# A minibinder interface on a DUF2635 domain

## The starting design

The starting design is a 94-residue minibinder that lays its fourth helix against a DUF2635 domain-containing protein from Betaproteobacteria. All structures, and all judgments of whether binding rises, falls or holds, are computed rather than measured.

Target sequence: MRVLAVPGIKVPKEEQPRDYITDTPPEGEPGFTVPDTAYYLRRIADGDLVEVVAADVAPVVKPKKGA

Starting binder sequence: SRIRRIIRRIRRRLRRYRRGGVSLKELLEEVESDLEELEELIAEISREYASQLRALRNEAAQFRPEEQEGSPEVEVQLLKMADLIDEIDELVAQ

Here is the predicted structure of the unmutated complex.
Amino acid sequence: MRVLAVPGIKVPKEEQPRDYITDTPPEGEPGFTVPDTAYYLRRIADGDLVEVVAADVAPVVKPKKGA
Amino acid sequence: SRIRRIIRRIRRRLRRYRRGGVSLKELLEEVESDLEELEELIAEISREYASQLRALRNEAAQFRPEEQEGSPEVEVQLLKMADLIDEIDELVAQ
Repeated sequence: MRVLAVPGIKVPKEEQPRDYITDTPPEGEPGFTVPDTAYYLRRIADGDLVEVVAADVAPVVKPKKGA
Repeated sequence: SRIRRIIRRIRRRLRRYRRGGVSLKELLEEVESDLEELEELIAEISREYASQLRALRNEAAQFRPEEQEGSPEVEVQLLKMADLIDEIDELVAQ
């Protein structure tokens, strides 16, 4: 999943604690890619991280099938 | 209950540490016996939570508190400790 920290918060990465998740996404990325572990899910539930929606799928309006 | 009383004591020690009222060394020394007692009690209810408490105790025993206070490695482990005691509290509150 992809996450960002709430503005003004930094959260240490579970397996690389010296690398923090911040409110500023990595260059060229919408957010930080992390595994779906209990650690990160609890940080979301605490309100310190928010999950970001991937923007790599543009909305595609498909014509409705006639039949 | 005795489990909930131990959990409240661990939470109080964690709060004092976060406020700068005790050193990391003092925190780890004080919670070690609390975590051991909690592990023994919860083992009668959940082997999974007992195993998780044992793993946290093993990680905490490897820290050098005078050298690592304030480090992000310790921060992650203290967050995991707080998370686990909250899960256990939720379990026994039912």

Binder P72, E73, E75 and V76 cover a loop surface formed by target P12, P17, R18 and Y20, while binder V76, L79 and K80 surround target Y39, which lies in a helix. Salt bridges join binder E73, K80 and D83 to target R18, E14 and R43, respectively.

Each variant is made from, and compared with, the best design so far, called the incumbent. All mutations are in the binder, on helix 4 unless stated otherwise.

## The target's loops and helical surface

L79N/D83P replaces a leucine resting on target Y39 and an aspartate that touches target R42 and pairs with R43. The variant is predicted to bind worse. The binder sits differently, with N79 hydrogen bonding to target Y20 and the P17 backbone, and P83 meeting target E14 and Y39. Lost charge pairing and a proline within the helix may both contribute.

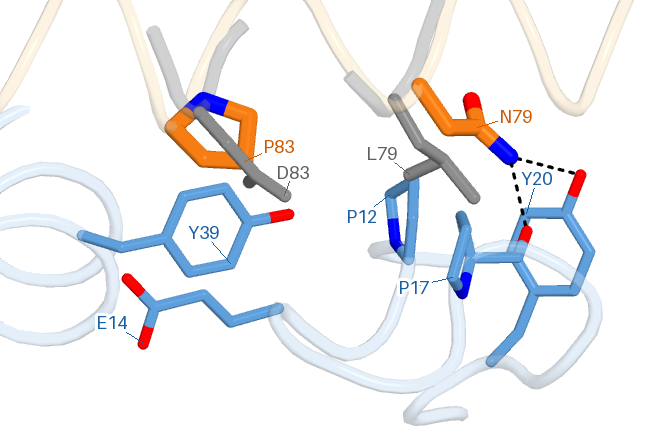
L79N/D83P near target P12, E14, P17, Y20 and Y39, with the old binder overlaid on the new pose (old side chains gray, new ones orange, target residues blue). Each close-up shows one of several predicted models, with close polar atoms joined by dashes; the description keeps to bonds found in a majority of the models.

In P72I/K80Y, the proline lying against target P17, R18 and Y20 changes along with the lysine that pairs with target E14 and touches Y39. Binding is predicted to diminish sharply, and no reliable placement emerges. The proline's compact fit, the lysine's charge or both may be needed.

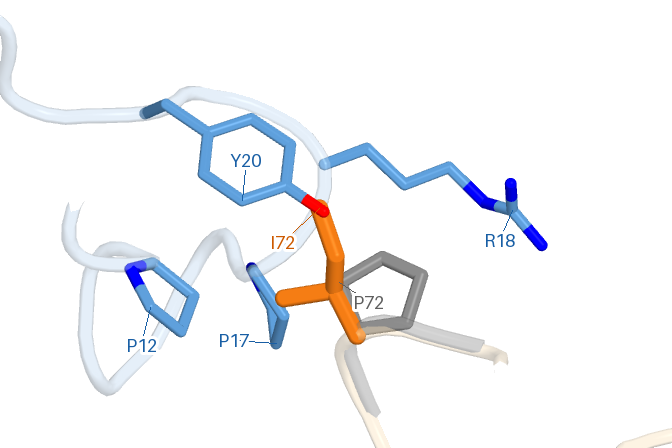
P72I overlaid on the earlier pose, beside target P17, R18 and Y20.

E73L/E75Q neutralizes two glutamates: E73 contacts target P17 and pairs with R18, while E75 rests on target P12. The pair is predicted to be highly damaging. The binder's position becomes uncertain, plausibly because leucine cannot maintain the salt bridge.

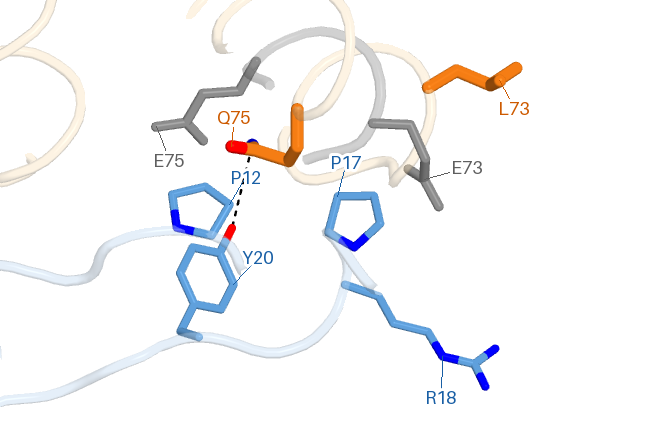
E73L/E75Q with target P12, P17, R18 and Y20.

## Around target Y39, R42 and R43

L79F/D86E enlarges the leucine on target Y39 and lengthens an aspartate that grazes target R42. This variant is predicted to bind better and becomes the incumbent. Binder F79 reaches target R43 as well as Y39, whereas E86 remains marginal. An aromatic ring offers a broad face to tyrosine and arginine, making L79F the likelier contributor, although neither mutation is tested alone.

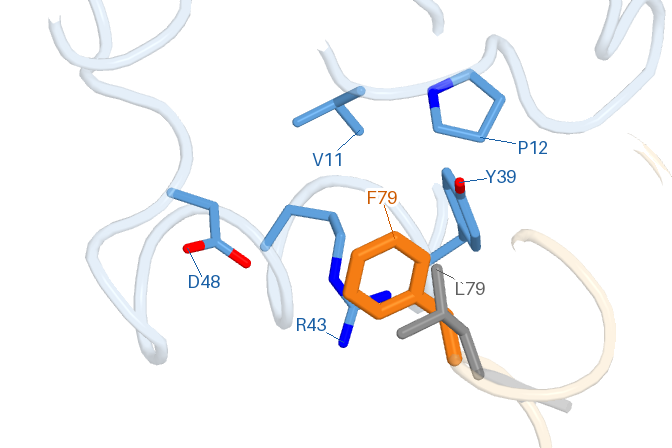
L79F with target P12, Y39, R43 and D48.

K80E/D83I reverses the charge paired with target E14 and removes the one paired with target R43. Predicted binding is far worse, with no dependable model of the complex. Glutamate probably repels target E14, and isoleucine offers arginine no countercharge.

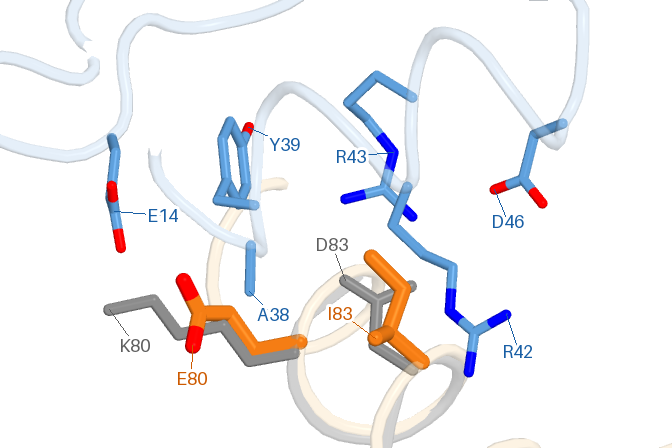
K80E/D83I overlaid on the earlier pose, near target E14, Y39, R42 and R43.

The acidic partners of target R18 and R43 are exchanged in E73M/D83H. These mutations are predicted to diminish binding greatly, and the docking is unresolved. Neither new side chain is negatively charged, so the loss of salt bridges is a likely cause.

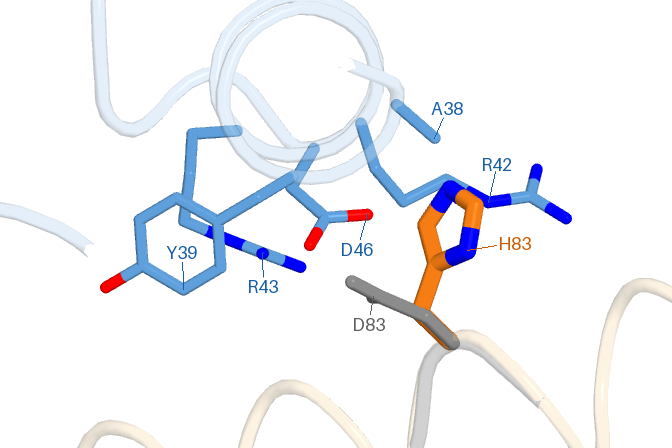
D83H overlaid on the earlier pose, near target Y39, R42, R43 and D46.

F79Q/E86Q puts glutamine in place of both the ring against target Y39 and R43 and the glutamate skimming target R42. The variant is predicted to bind much worse and has no well-defined orientation. Because binder E86 makes so little contact, the missing ring is the more plausible explanation.

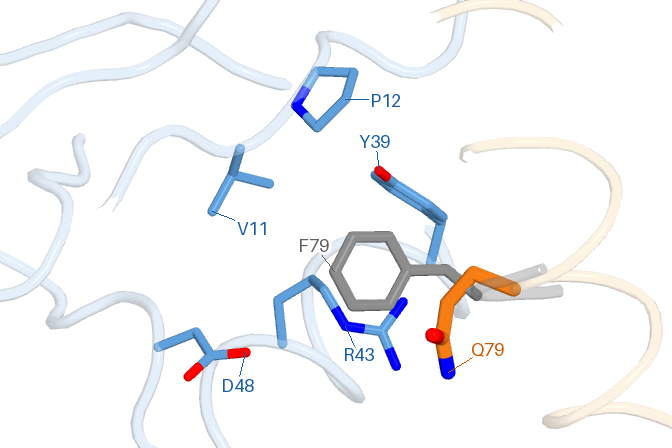
F79Q with target P12, Y39 and R43.

K80G/E86K removes the side chain spanning target E14 and Y39 and reverses the charge at the fringe of target R42. The combination is predicted to be severely damaging, leaving the binder without a convincing placement. Glycine cannot form the salt bridge and may loosen the helix, while the new lysine may repel the arginine.

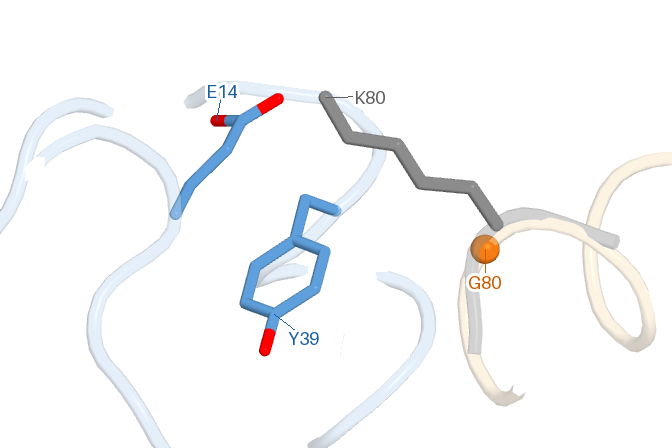
K80G overlaid on the earlier pose, beside target E14 and Y39.

## The nonpolar center and its borders

R64K/V76R alters a binder loop arginine with no lasting target contact and the valine nestled among target P12, P17 and Y39. Binding is predicted to diminish steeply. No trustworthy arrangement is found, probably because a long, charged side chain fits poorly among these rings.

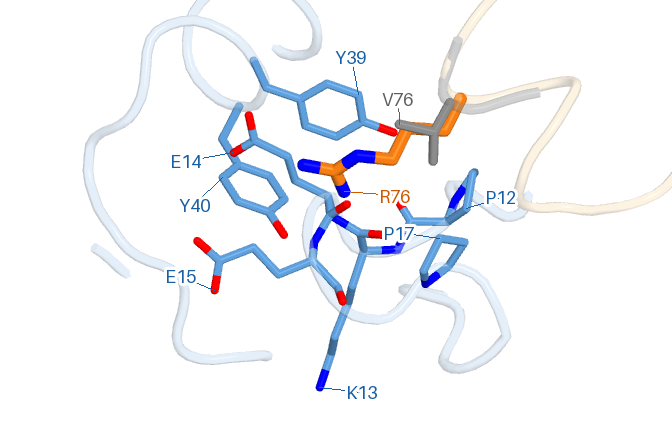
V76R overlaid on the earlier pose, among target P12, P17 and Y39.

E73K/K80H changes the glutamate that touches target P17 and pairs with R18, together with the lysine on target E14 and Y39. The variant is predicted to bind far worse. Binder K73 only brushes target P17, although H80 keeps contact with target Y39 and hydrogen bonds to E14, which binder V76 now also touches. These contacts apparently cannot replace the salt bridges.

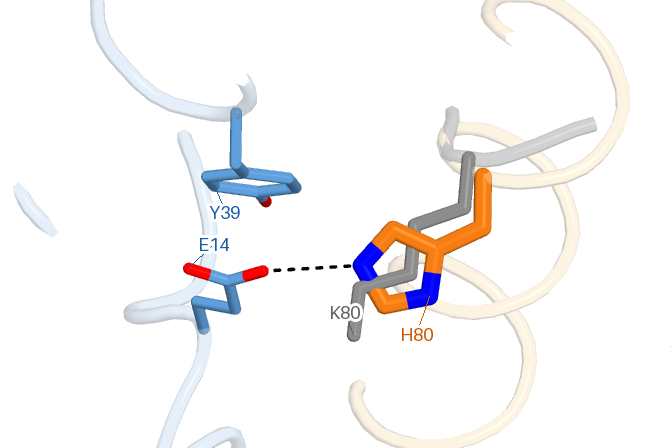
K80H with target E14 and Y39.

R12E/F79S combines a charge reversal on helix 1, at a position without sustained target contact, with removal of the ring on target Y39 and R43. It is predicted to be strongly damaging. Binder E12 remains unengaged and S79 scarcely reaches either target residue, while binder P72 gains contact with target P12. Serine seems too small and polar to substitute for phenylalanine.

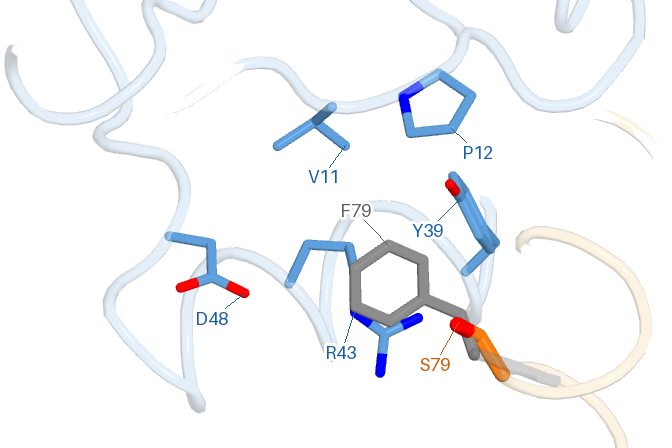
F79S with target P12, Y39 and R43.

## The span from target R18 to R42

E73D/E90K shortens the acid at target P17 and R18 and reverses a glutamate that, in the incumbent, pairs with target R42. Predicted binding is worse. Binder D73 preserves the existing contacts, but K90 makes no stable ones. The cost may come from depriving target R42 of an acidic partner without supplying another, though the shorter acid could also matter.

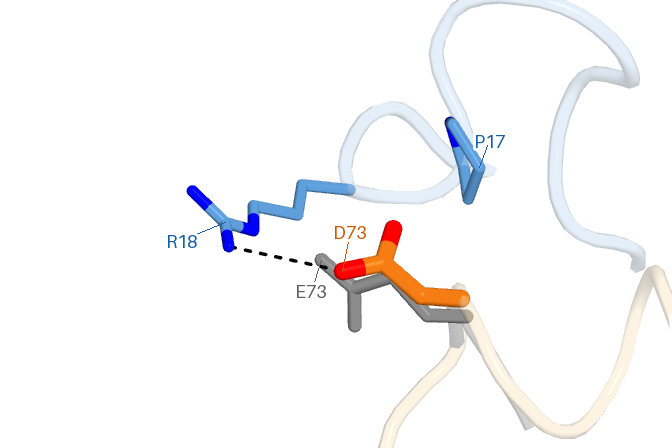
E73D with target P17 and R18.

E87D/E90W shortens a glutamate that only grazes target R42 and replaces that arginine's salt-bridge partner with tryptophan. The mutations are predicted to boost binding, and both pass into the incumbent. Binder D87 now pairs with target R42, binder D83 gains a backbone hydrogen bond to the same arginine, and W90 has no persistent target contact. Relocating the salt bridge may hold the arginine more favorably, but the two mutations' effects cannot be separated.

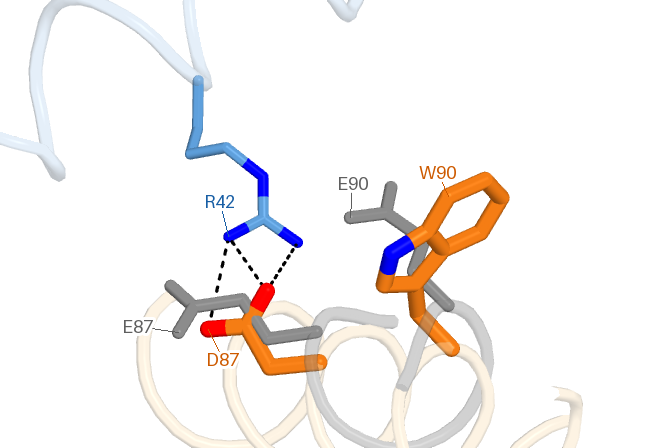
E87D/E90W with target R42.

E73M/D83E removes the charge facing target R18 and lengthens the aspartate that engages target R42 and R43. Against the new incumbent, it is predicted to bind much worse, and its position cannot be assigned with confidence. The lost charge may be enough to explain this, although the longer acid could also disturb the fit near target D46.

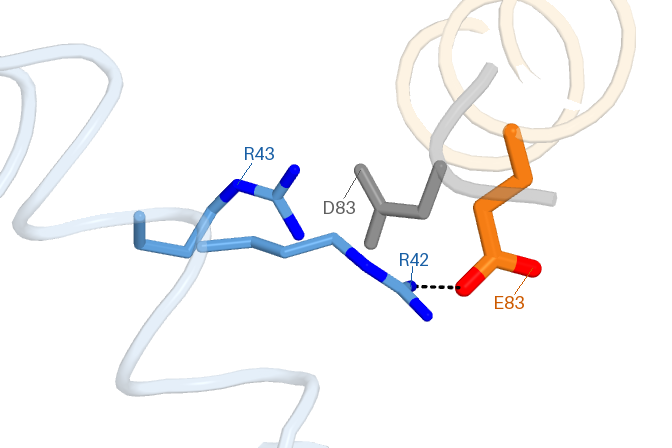
D83E with target R42 and R43.

E75G/V76P changes neighbors that both lie on target P12, with the valine also touching target P17 and Y39. The pair is predicted to be very damaging and gives no clear binding mode. Adjacent glycine and proline residues probably destabilize the helix where it meets the target's loops.

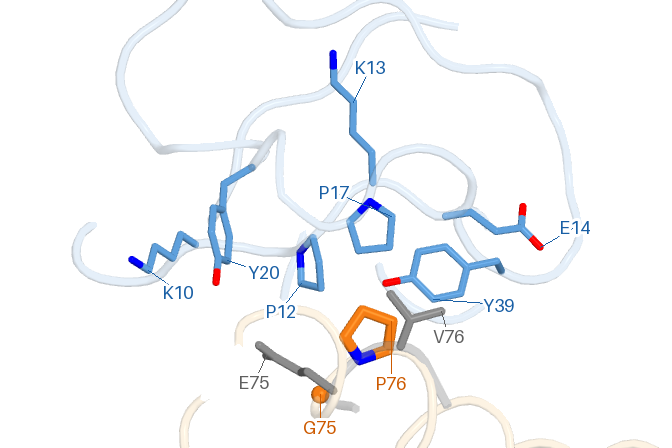
E75G/V76P overlaid on the earlier pose, near target P12, P17 and Y39.

P72L/F79D replaces the proline on target P17, R18 and Y20 and the ring on target Y39 and R43. Binding is predicted to diminish greatly, and the geometry of the complex is uncertain. Aspartate probably shares the drawbacks of other polar residues at binder position 79, and leucine may fit the loop less well than proline.

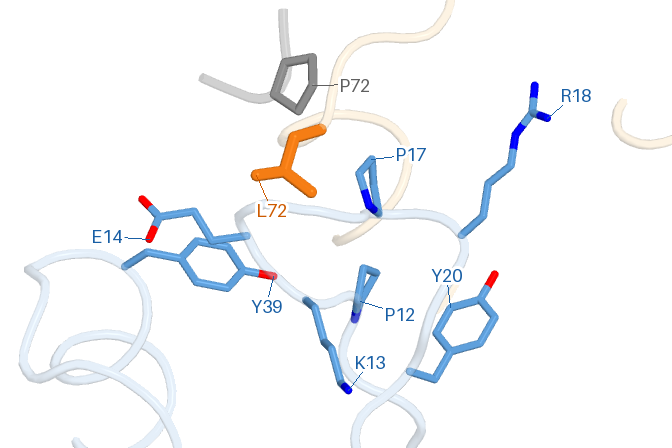
P72L with target P17, R18 and Y20.

## The complete interface

The best design overall carries L79F/D86E/E87D/E90W. It is predicted to bind far better than the starting design, and its interface is modelled with confidence.

Final binder sequence: SRIRRIIRRIRRRLRRYRRGGVSLKELLEEVESDLEELEELIAEISREYASQLRALRNEAAQFRPEEQEGSPEVEVQLFKMADLIEDIDWLVAQ

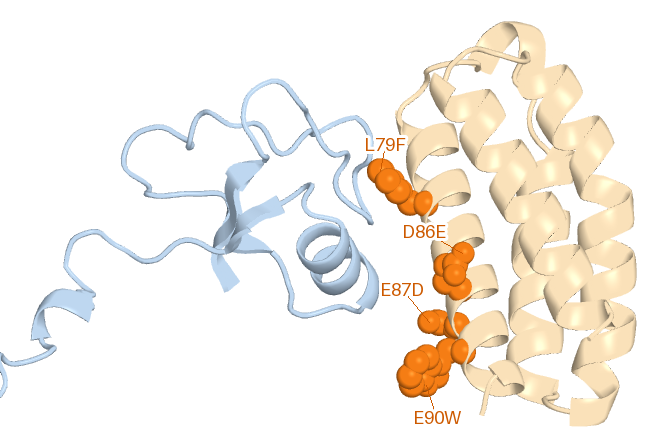
The final complex, with the target pale blue, the binder pale orange and side chains that differ from the start as orange spheres.

## What the target wants from a binder

The predictions favor an intact helix with a nonpolar center bordered by complementary charges. The favored binder has a compact proline at 72 against target P17, R18 and Y20, a small hydrophobic residue at 76 among target P12, P17 and Y39, and an aromatic ring at 79 against target Y39 and R43. Acids at binder 73, 83 and 87 meet target R18, R43 and R42, respectively, and a lysine at 80 meets target E14. Binder E75 adds contact with target P12, whereas E86 and W90 have little direct role in the modelled interface.

The predictions disfavor polar residues at binder 79, a bulky charged residue at 76, neutralized or reversed charges at 73, 80 and 83, and new glycines or prolines within the contact helix. Because every variant carries two mutations, these preferences are inferred from recurring patterns and modelled contacts rather than from isolated changes.